# Designing a minibinder for PhoP

The target is the bacterial alkaline phosphatase synthesis transcriptional regulatory protein PhoP.

Target sequence: MAISKIMVVDDSTVDLLNLKNIVSDAGYQVITASSGQEAIDKSATEMPDLIFMDVVMQQMDGYQACREISHEPKTKHIPIIFVTSKGQKADRMWAEMQGGKSLVQKPYTPAQIIEQINAFQ

Starting binder: DEVKEYLEYRKGDDTLAIVVEDGVLSLYRTRDGKRYRIAEEPFDSDEDMEEILRELRKLLEKGKYRPVVR

Computed backbone of the complex, before any changes:
Amino acid sequence: MAISKIMVVDDSTVDLLNLKNIVSDAGYQVITASSGQEAIDKSATEMPDLIFMDVVMQQMDGYQACREISHEPKTKHIPIIFVTSKGQKADRMWAEMQGGKSLVQKPYTPAQIIEQINAFQ
Amino acid sequence: DEVKEYLEYRKGDDTLAIVVEDGVLSLYRTRDGKRYRIAEEPFDSDEDMEEILRELRKLLEKGKYRPVVR
């Protein structure tokens, strides 16, 4: 299955733009969300092929958003990759428990992001 | 093959087990009487293992899982 539309979720404008630019420069259509709830809503309406999800966000963290996306029949197939400053071994285990497919620790390189996308094609 | 640590956590019907065996720390979920591995992390030392375990227990407790004492 080919990946063409990728959603990027982060409540930090700087981090959101940075990841958006990396993904867009790699040739993918980018959908942005600045909150967990927005990510849930847009997953259902935009149907992205892959989601990069920040963990630490106000109101609803990325783990909760992931659980809700993963429980909805229409969106549960979408792979979610967490992007977070907390990437220790325990955090990786916890991310998988929440339904995430992988975790990328901040700060990251463009190559690390592209590598993640390629792993799901 | 010797299990060095075994801990259980529960939240409602969701039962999780942390197992430390053969240099690997694993997280399992029990469903319908069957155990499924959710995640695993190899560790390089006892200090590394204790850190993973400590942090994972914090995450479980924050997630409202309670330890099962047997």
């Amino acid at each position: 299955m080919a990946i063409s539309k990728i959603m990027v979720v982060d409540d930090s404008t700087v981090d959101l733009l940075n990841l958006k630019n990396i993904v867009s420069d790699a040739g993918y259509q980018v959908i942005t969300a600045s909150s967990g709830q927005e990510a849930i809503d847009k997953s259902a309406t935009e149907m992205p092929d892959l989601i990069f999800m920040d963990v630490v966000m106000q109101q609803m963290d990325g783990y909760q958003a992931c659980r809700e996306i993963s429980h909805e029949p229409k969106t549960k197939h979408i792979p979610i990759i967490f992007v977070t400053s907390k990437g220790q071994k325990a955090d990786r285990m916890w991310a998988e428990m929440q339904g995430g497919k992988s975790l990328v620790q901040k700060p990251y390189t463009p190559a690390q992001i592209i590598e993640q996308i390629n792993a799901f094609q | 093959d010797e299990v060095k640590e075994y801990l259980e956590y529960r939240k409602g019907d969701d039962t999780l087990a942390i197992v430390v065996e053969d240099g690997v720390l694993s997280l399992y979920r029990t469903r319908d009487g069957k155990r499924y591995r959710i995640a695993e992390e190899p560790f390089d030392s006892d200090e590394d293992m204790e850190e993973i375990l400590r942090e994972l227990r914090k995450l479980l407790e924050k997630g409202k899982y309670r330890p099962v004492v047997r």

Every structure and outcome here is a computer prediction, and none is a measurement.

1. With L56K, computed binding goes down sharply from the starting design. Leu56, in the binder's helix, rests against the target's Met93. The lysine instead hydrogen-bonds to the target's Asn18, and the binder docks differently. A charged side chain probably cannot fill leucine's nonpolar place, so the starting design remains the running best.

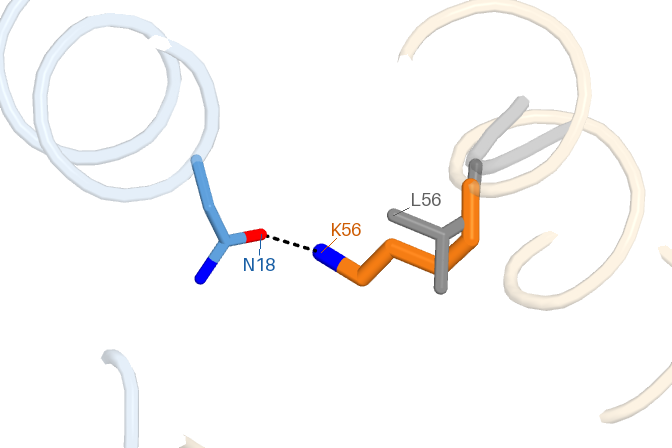
L56K beside target Asn18, with the old binder laid onto the new pose; in close-ups the old side chain is gray, the new one orange and target residues blue. These views use one predicted model apiece and draw its polar contacts as dashes; the discussion ignores those that don't recur across predictions.

2. L16F + R29E + L59F is predicted to diminish binding greatly. Binder residue 16 still meets the target's Met97, while residue 29 loses its faint contact there. Phe59 keeps leucine's partners, target Ala90 and Trp94, and adds Tyr63 and Asp91. Wider contact does not help this candidate, though no single mutation can be blamed.

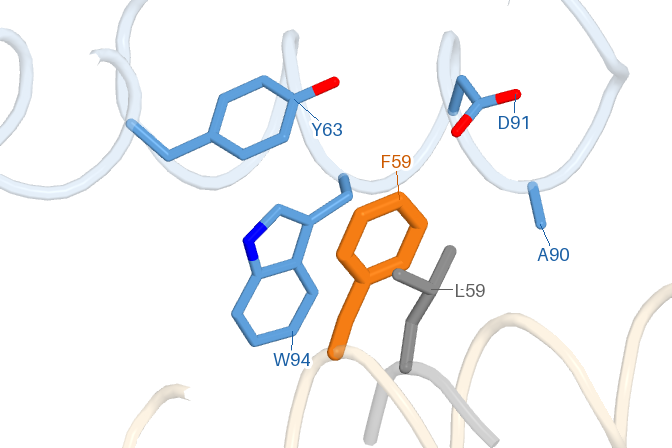
L59F with target Tyr63, Ala90, Asp91 and Trp94.

3. E41R + D48H + I52V is predicted to destabilize the complex severely, leaving no reliable docking arrangement. All three original binder residues touch the target's Lys89, with Asp48 forming a salt bridge. Removing two acids and adding an arginine plausibly makes this region unwelcoming to a positive lysine.

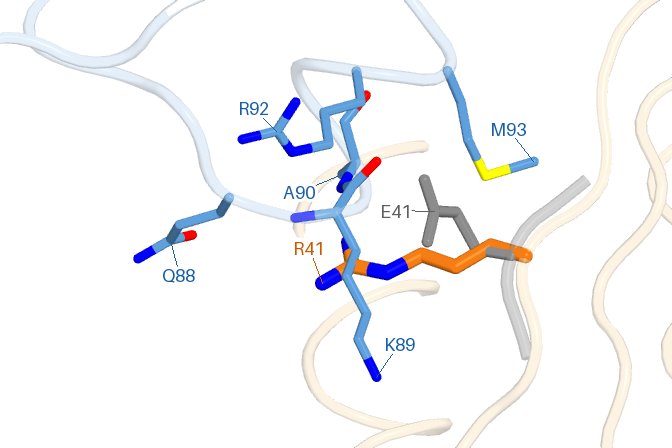
E41R laid onto the earlier design's pose, with target Gln88, Lys89, Ala90, Arg92 and Met93.

4. Computed binding goes down steeply with L27I + E41Y + D48W, and the binder's placement becomes uncertain. Aromatic rings replace the binder's acids beside target Lys89, and they cannot form a salt bridge. That is a likely cost, although the change to binder Leu27, which touches target Met97, may also contribute.

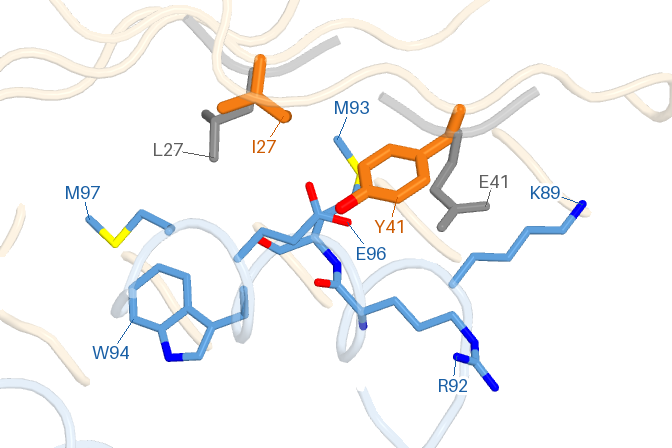
E41Y and L27I laid onto the earlier design's pose, with target Lys89, Arg92, Met93, Trp94, Glu96 and Met97.

5. L59H is predicted to boost binding. Leu59, in the binder's helix, lies against target Ala90 and Trp94. Histidine gives up the alanine, keeps the tryptophan and hydrogen-bonds to target Asp91. A flat ring with polar nitrogens seems well suited to a spot bordered by both an aromatic and an acid. This candidate becomes the running best.

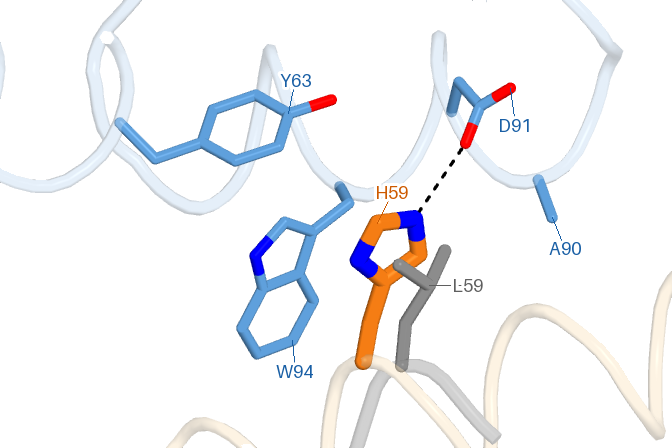
L59H with target Tyr63, Ala90, Asp91 and Trp94.

6. L25K + P42Y + Y65L is predicted to destabilize the complex badly, and no dependable pose emerges. In the running best, binder Leu25 covers target Met93, the backbone of Pro42 hydrogen-bonds to target Lys89, and Tyr65 leans on target Trp94 and Met97. A charge beside methionine, an altered backbone or the missing ring could each be responsible.

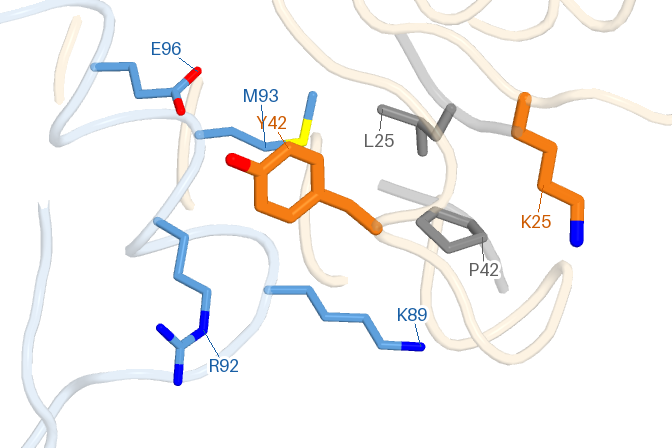
P42Y and L25K laid onto the earlier design's pose, with target Lys89, Arg92, Met93 and Glu96.

7. G63A leaves computed binding essentially unchanged. Gly63, in the binder's helix, has no lasting contact with the target. Alanine's methyl group reaches target Trp94, but binder Tyr65 loses touch with that same residue. The exchange appears to be even, and the mutation is not kept.

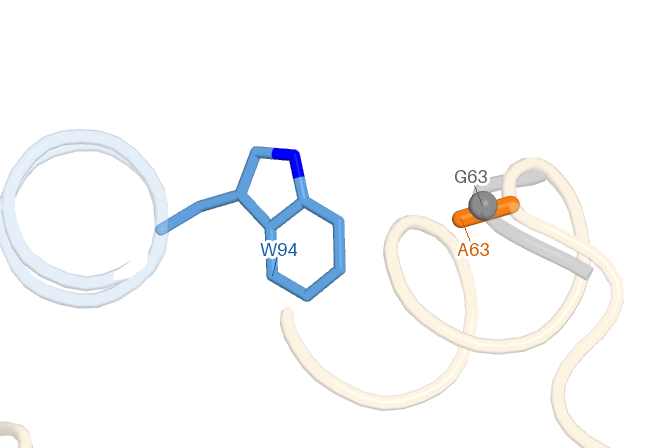
G63A with target Trp94.

8. For L27F + I38V + L56F, computed binding goes down by a wide margin. Binder residue 27 switches from target Met97 to Met93, Val38 stays on Met97, and Phe56 spreads from Met93 onto Trp94 and Met97. Meanwhile, binder Leu25, Ala39 and Tyr65 lose their contacts with target Met93, Glu96 and Met97, respectively. The larger rings may be crowding out their neighbours.

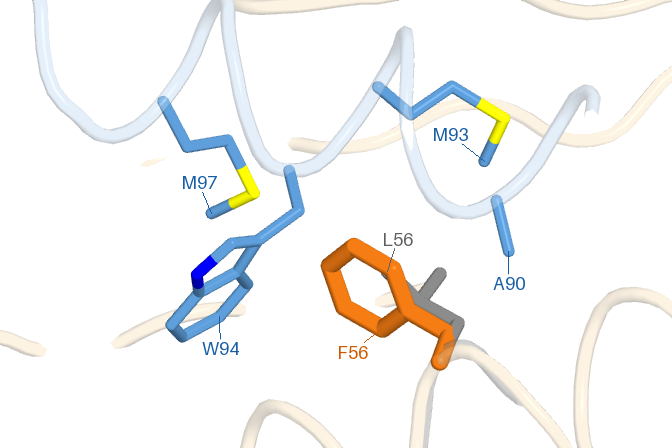
L56F with target Ala90, Met93, Trp94 and Met97.

9. E41D is predicted to diminish binding substantially. On the binder's fourth strand, aspartate keeps glutamate's charge and still touches target Lys89 and Met93. Elsewhere, binder Tyr65 leaves target Met97 and other contacts form, including a hydrogen bond from binder Arg29 to the Met97 backbone. These shifts do not readily explain the loss, but glutamate's extra length seems to matter.

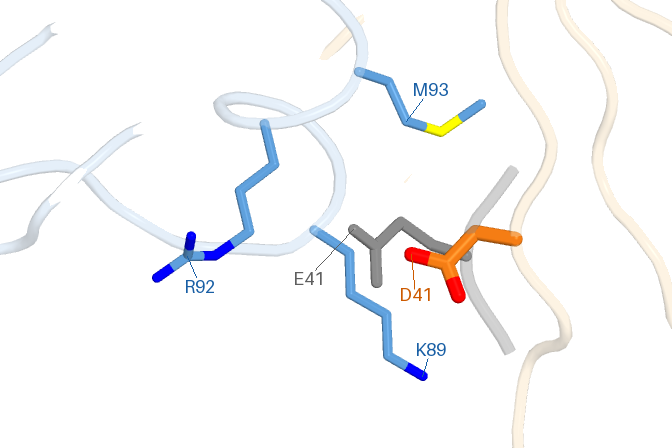
E41D with target Lys89, Arg92 and Met93.

10. A39L is predicted to destabilize the complex markedly. Like alanine, leucine at this fourth-strand position meets target Met93 and Glu96. Some contacts appear elsewhere, but binder Ile52 parts from target Ala90 and binder Tyr65 from target Met97. The site may have room only for a small side chain, with anything larger shifting the fit.

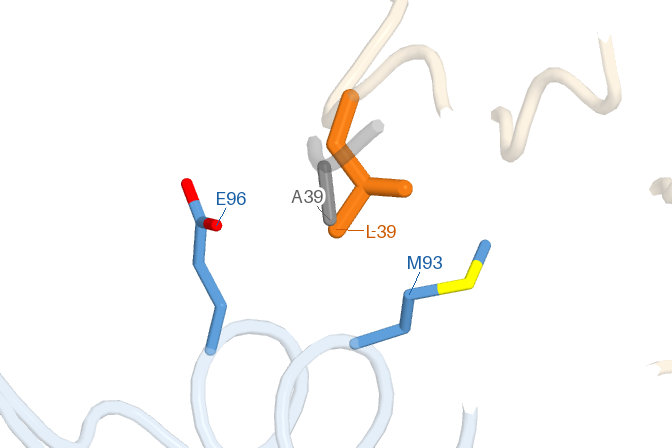
A39L with target Met93 and Glu96.

11. Computed binding goes up with D1S + D48E + E55Q. Binder residue 1 stays clear of the target, and Glu48 preserves the salt bridge to target Lys89 with a longer side chain. Where binder Glu55 only grazes target Ala90, Gln55 hydrogen-bonds to target Gln88. That amide pairing is a plausible source of the gain, though the mutations are not tested separately. All three join L59H in the running best.

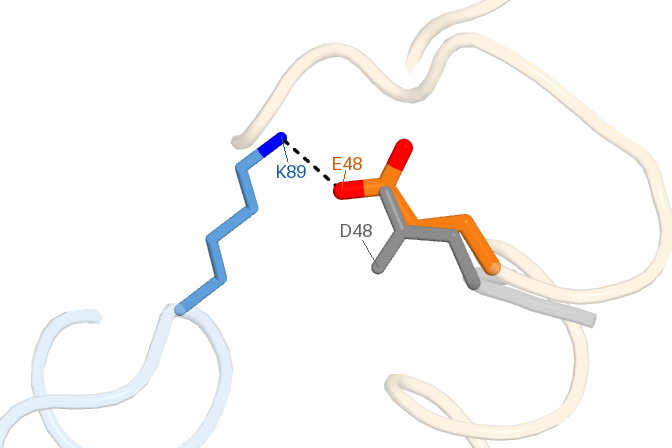
D48E with target Lys89.

12. L25I + E41L + L56Y is predicted to diminish binding drastically, with no trustworthy placement of the binder. Each replaced binder residue touches target Met93, and Glu41 also meets target Lys89. Changing the branching, charge and bulk around one methionine probably spoils the fit.

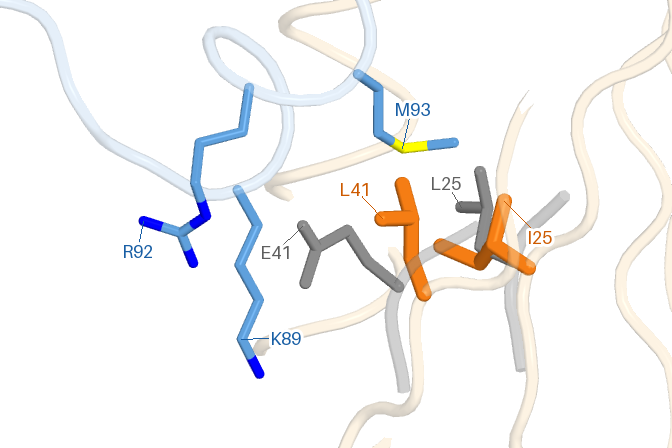
E41L and L25I laid onto the earlier design's pose, with target Lys89, Arg92 and Met93.

13. With L27I + H59F + L60F, computed binding goes down. Binder Ile27 firms up a weak contact with target Met93, and Phe60 extends from target Trp94 to Met97. Phe59 touches target Ala90, Asp91 and Trp94, but it cannot make histidine's hydrogen bond to Asp91. The added nonpolar contact may not make up for that bond.

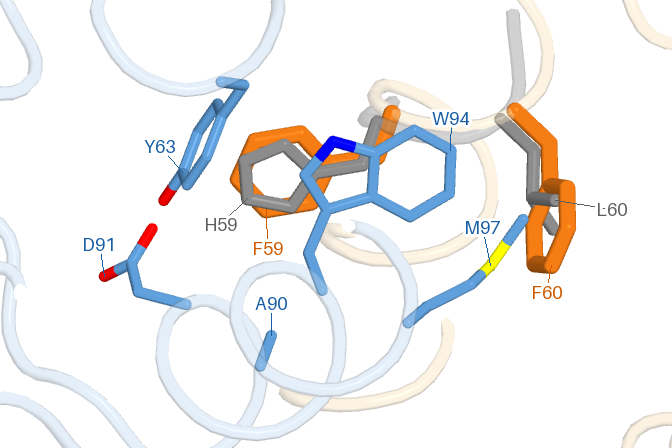
H59F and L60F with target Tyr63, Ala90, Asp91, Trp94 and Met97.

14. L16I + L25R + E40A is predicted to destabilize the complex greatly, and its geometry can no longer be trusted. In the running best, binder Leu16 sits against target Met97 and Leu25 against Met93, which binder Glu40 only brushes. The arginine is a natural suspect because, like lysine in candidate 6, it puts a charge at a nonpolar contact. Neither mutation is tested alone.

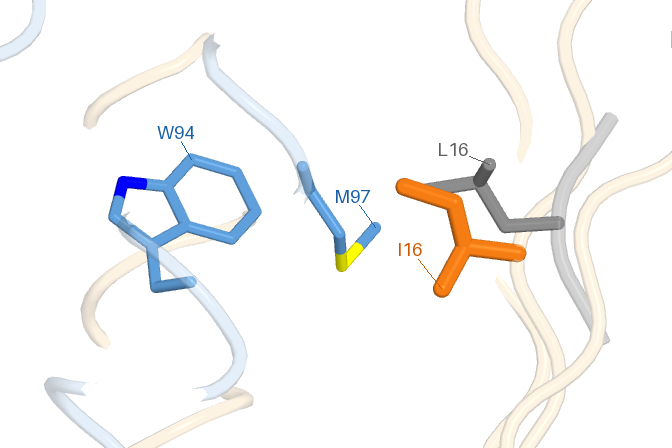
L16I with target Trp94 and Met97.

15. I38K makes no appreciable difference to computed binding. Ile38, on the binder's fourth strand, lies against target Glu96 and Met97, whereas lysine only skims them and forms no salt bridge. Binder Tyr65 also leaves Met97. New contacts may compensate: binder Leu16 reaches target Trp94, Leu27 settles on Met93, and Arg29 hydrogen-bonds to the Met97 backbone. The running best keeps its isoleucine.

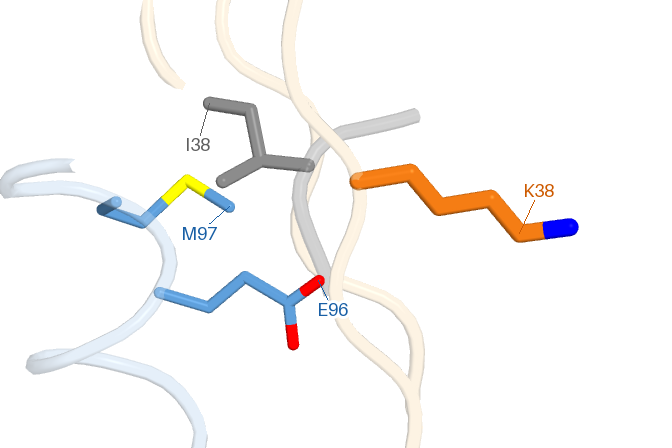
I38K with target Glu96 and Met97.

16. Computed binding goes down a long way with A39E. The binder's new glutamate retains alanine's contact with target Met93 but loses target Glu96, while binder Gln55 and Leu56 pick up target Ala90. Repulsion between the acids may play a part. Since neutral leucine also fares badly here, size is the simpler shared explanation.

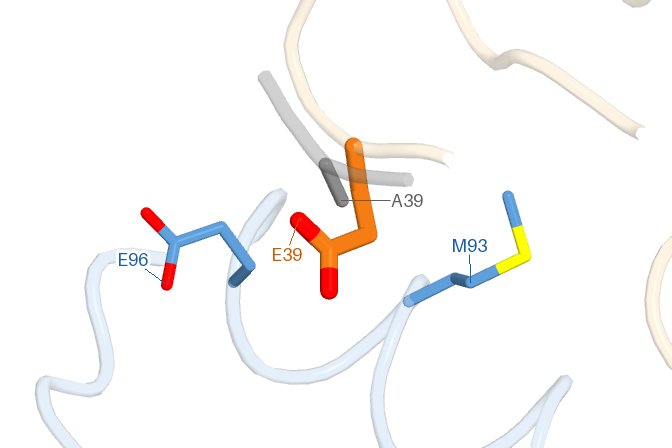
A39E with target Met93 and Glu96.

17. I38K + A39P + Q55M is predicted to diminish binding severely, and the binder finds no convincing position. I38K is tolerated alone, which points toward the other mutations or the combination. Proline may distort the binder strand facing target Met93 and Glu96, and methionine lacks the amide that hydrogen-bonds to target Gln88.

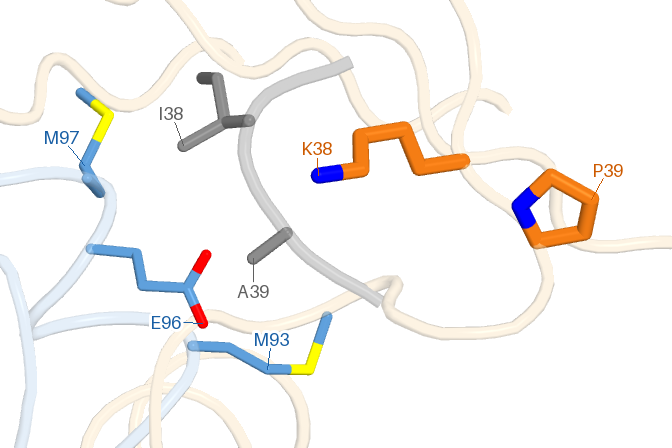
A39P and I38K laid onto the earlier design's pose, with target Met93, Glu96 and Met97.

18. L16Q + S26A + H59N is predicted to destabilize the complex considerably. Binder Gln16 has far less contact with target Met97 than leucine does, and residue 26 stays at the fringe of target Met93. Asn59 still meets target Trp94 but makes no hydrogen bond to Asp91, so polarity alone may not be enough there. Despite some gains elsewhere, binder Ile38 and Tyr65 also lose Met97, and Ala39 loses Met93.

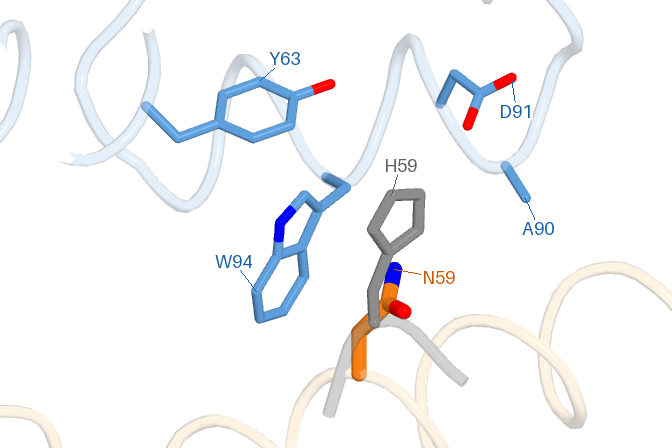
H59N with target Tyr63, Ala90, Asp91 and Trp94.

19. E48D + Q55E + H59L, which restores three starting residues, sends computed binding down. Binder Asp48 maintains the salt bridge to target Lys89, and Leu59 returns to target Ala90 and Trp94. The hydrogen bonds to target Gln88 and Asp91 disappear, however, which probably outweighs a new contact between binder Glu41 and target Arg92.

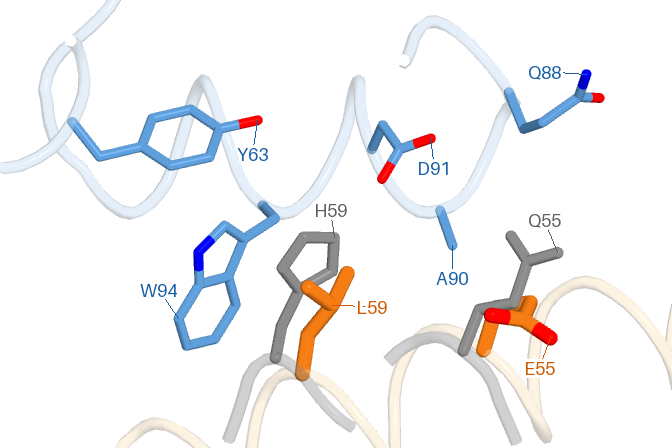
H59L and Q55E with target Tyr63, Gln88, Ala90, Asp91 and Trp94.

The best design overall is candidate 11, which carries D1S + D48E + E55Q + L59H. It has a confidently modelled interface and is predicted to bind better than the starting design.

Final binder: SEVKEYLEYRKGDDTLAIVVEDGVLSLYRTRDGKRYRIAEEPFDSDEEMEEILRQLRKHLEKGKYRPVVR

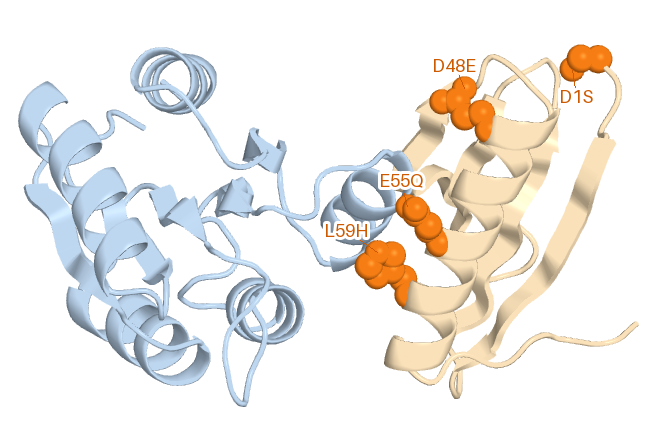
The whole final complex, with the target pale blue, the binder pale orange and the side chains that differ from the start as orange spheres.

Against PhoP, the predictions favor a close-fitting nonpolar surface over target Met93, Trp94 and Met97. The binder supplies it with leucines at 16, 25, 56 and 60, a small alanine at 39 and tyrosine at 65, while position 38 accepts either isoleucine or lysine. Around target Lys89, they favor glutamate at binder position 41 and an acid at 48 for the salt bridge, alongside Ile52 and the backbone hydrogen bond from Pro42. At the polar edge, the preferred binder residues are His59, which pairs with target Asp91 while touching Trp94, and Gln55, which pairs with target Gln88. Of those two, only the histidine's benefit is isolated.

The clearest things the predictions disfavor are enlarging binder Ala39, shortening Glu41 and putting lysine at 56. Candidates with several mutations also caution against charges at 25, removing the acids beside target Lys89 and adding bulky rings to the nonpolar patch. Extra contact alone does not reliably raise computed binding, and the predictions favor keeping the core's fit while adding well-placed hydrogen bonds at its rim.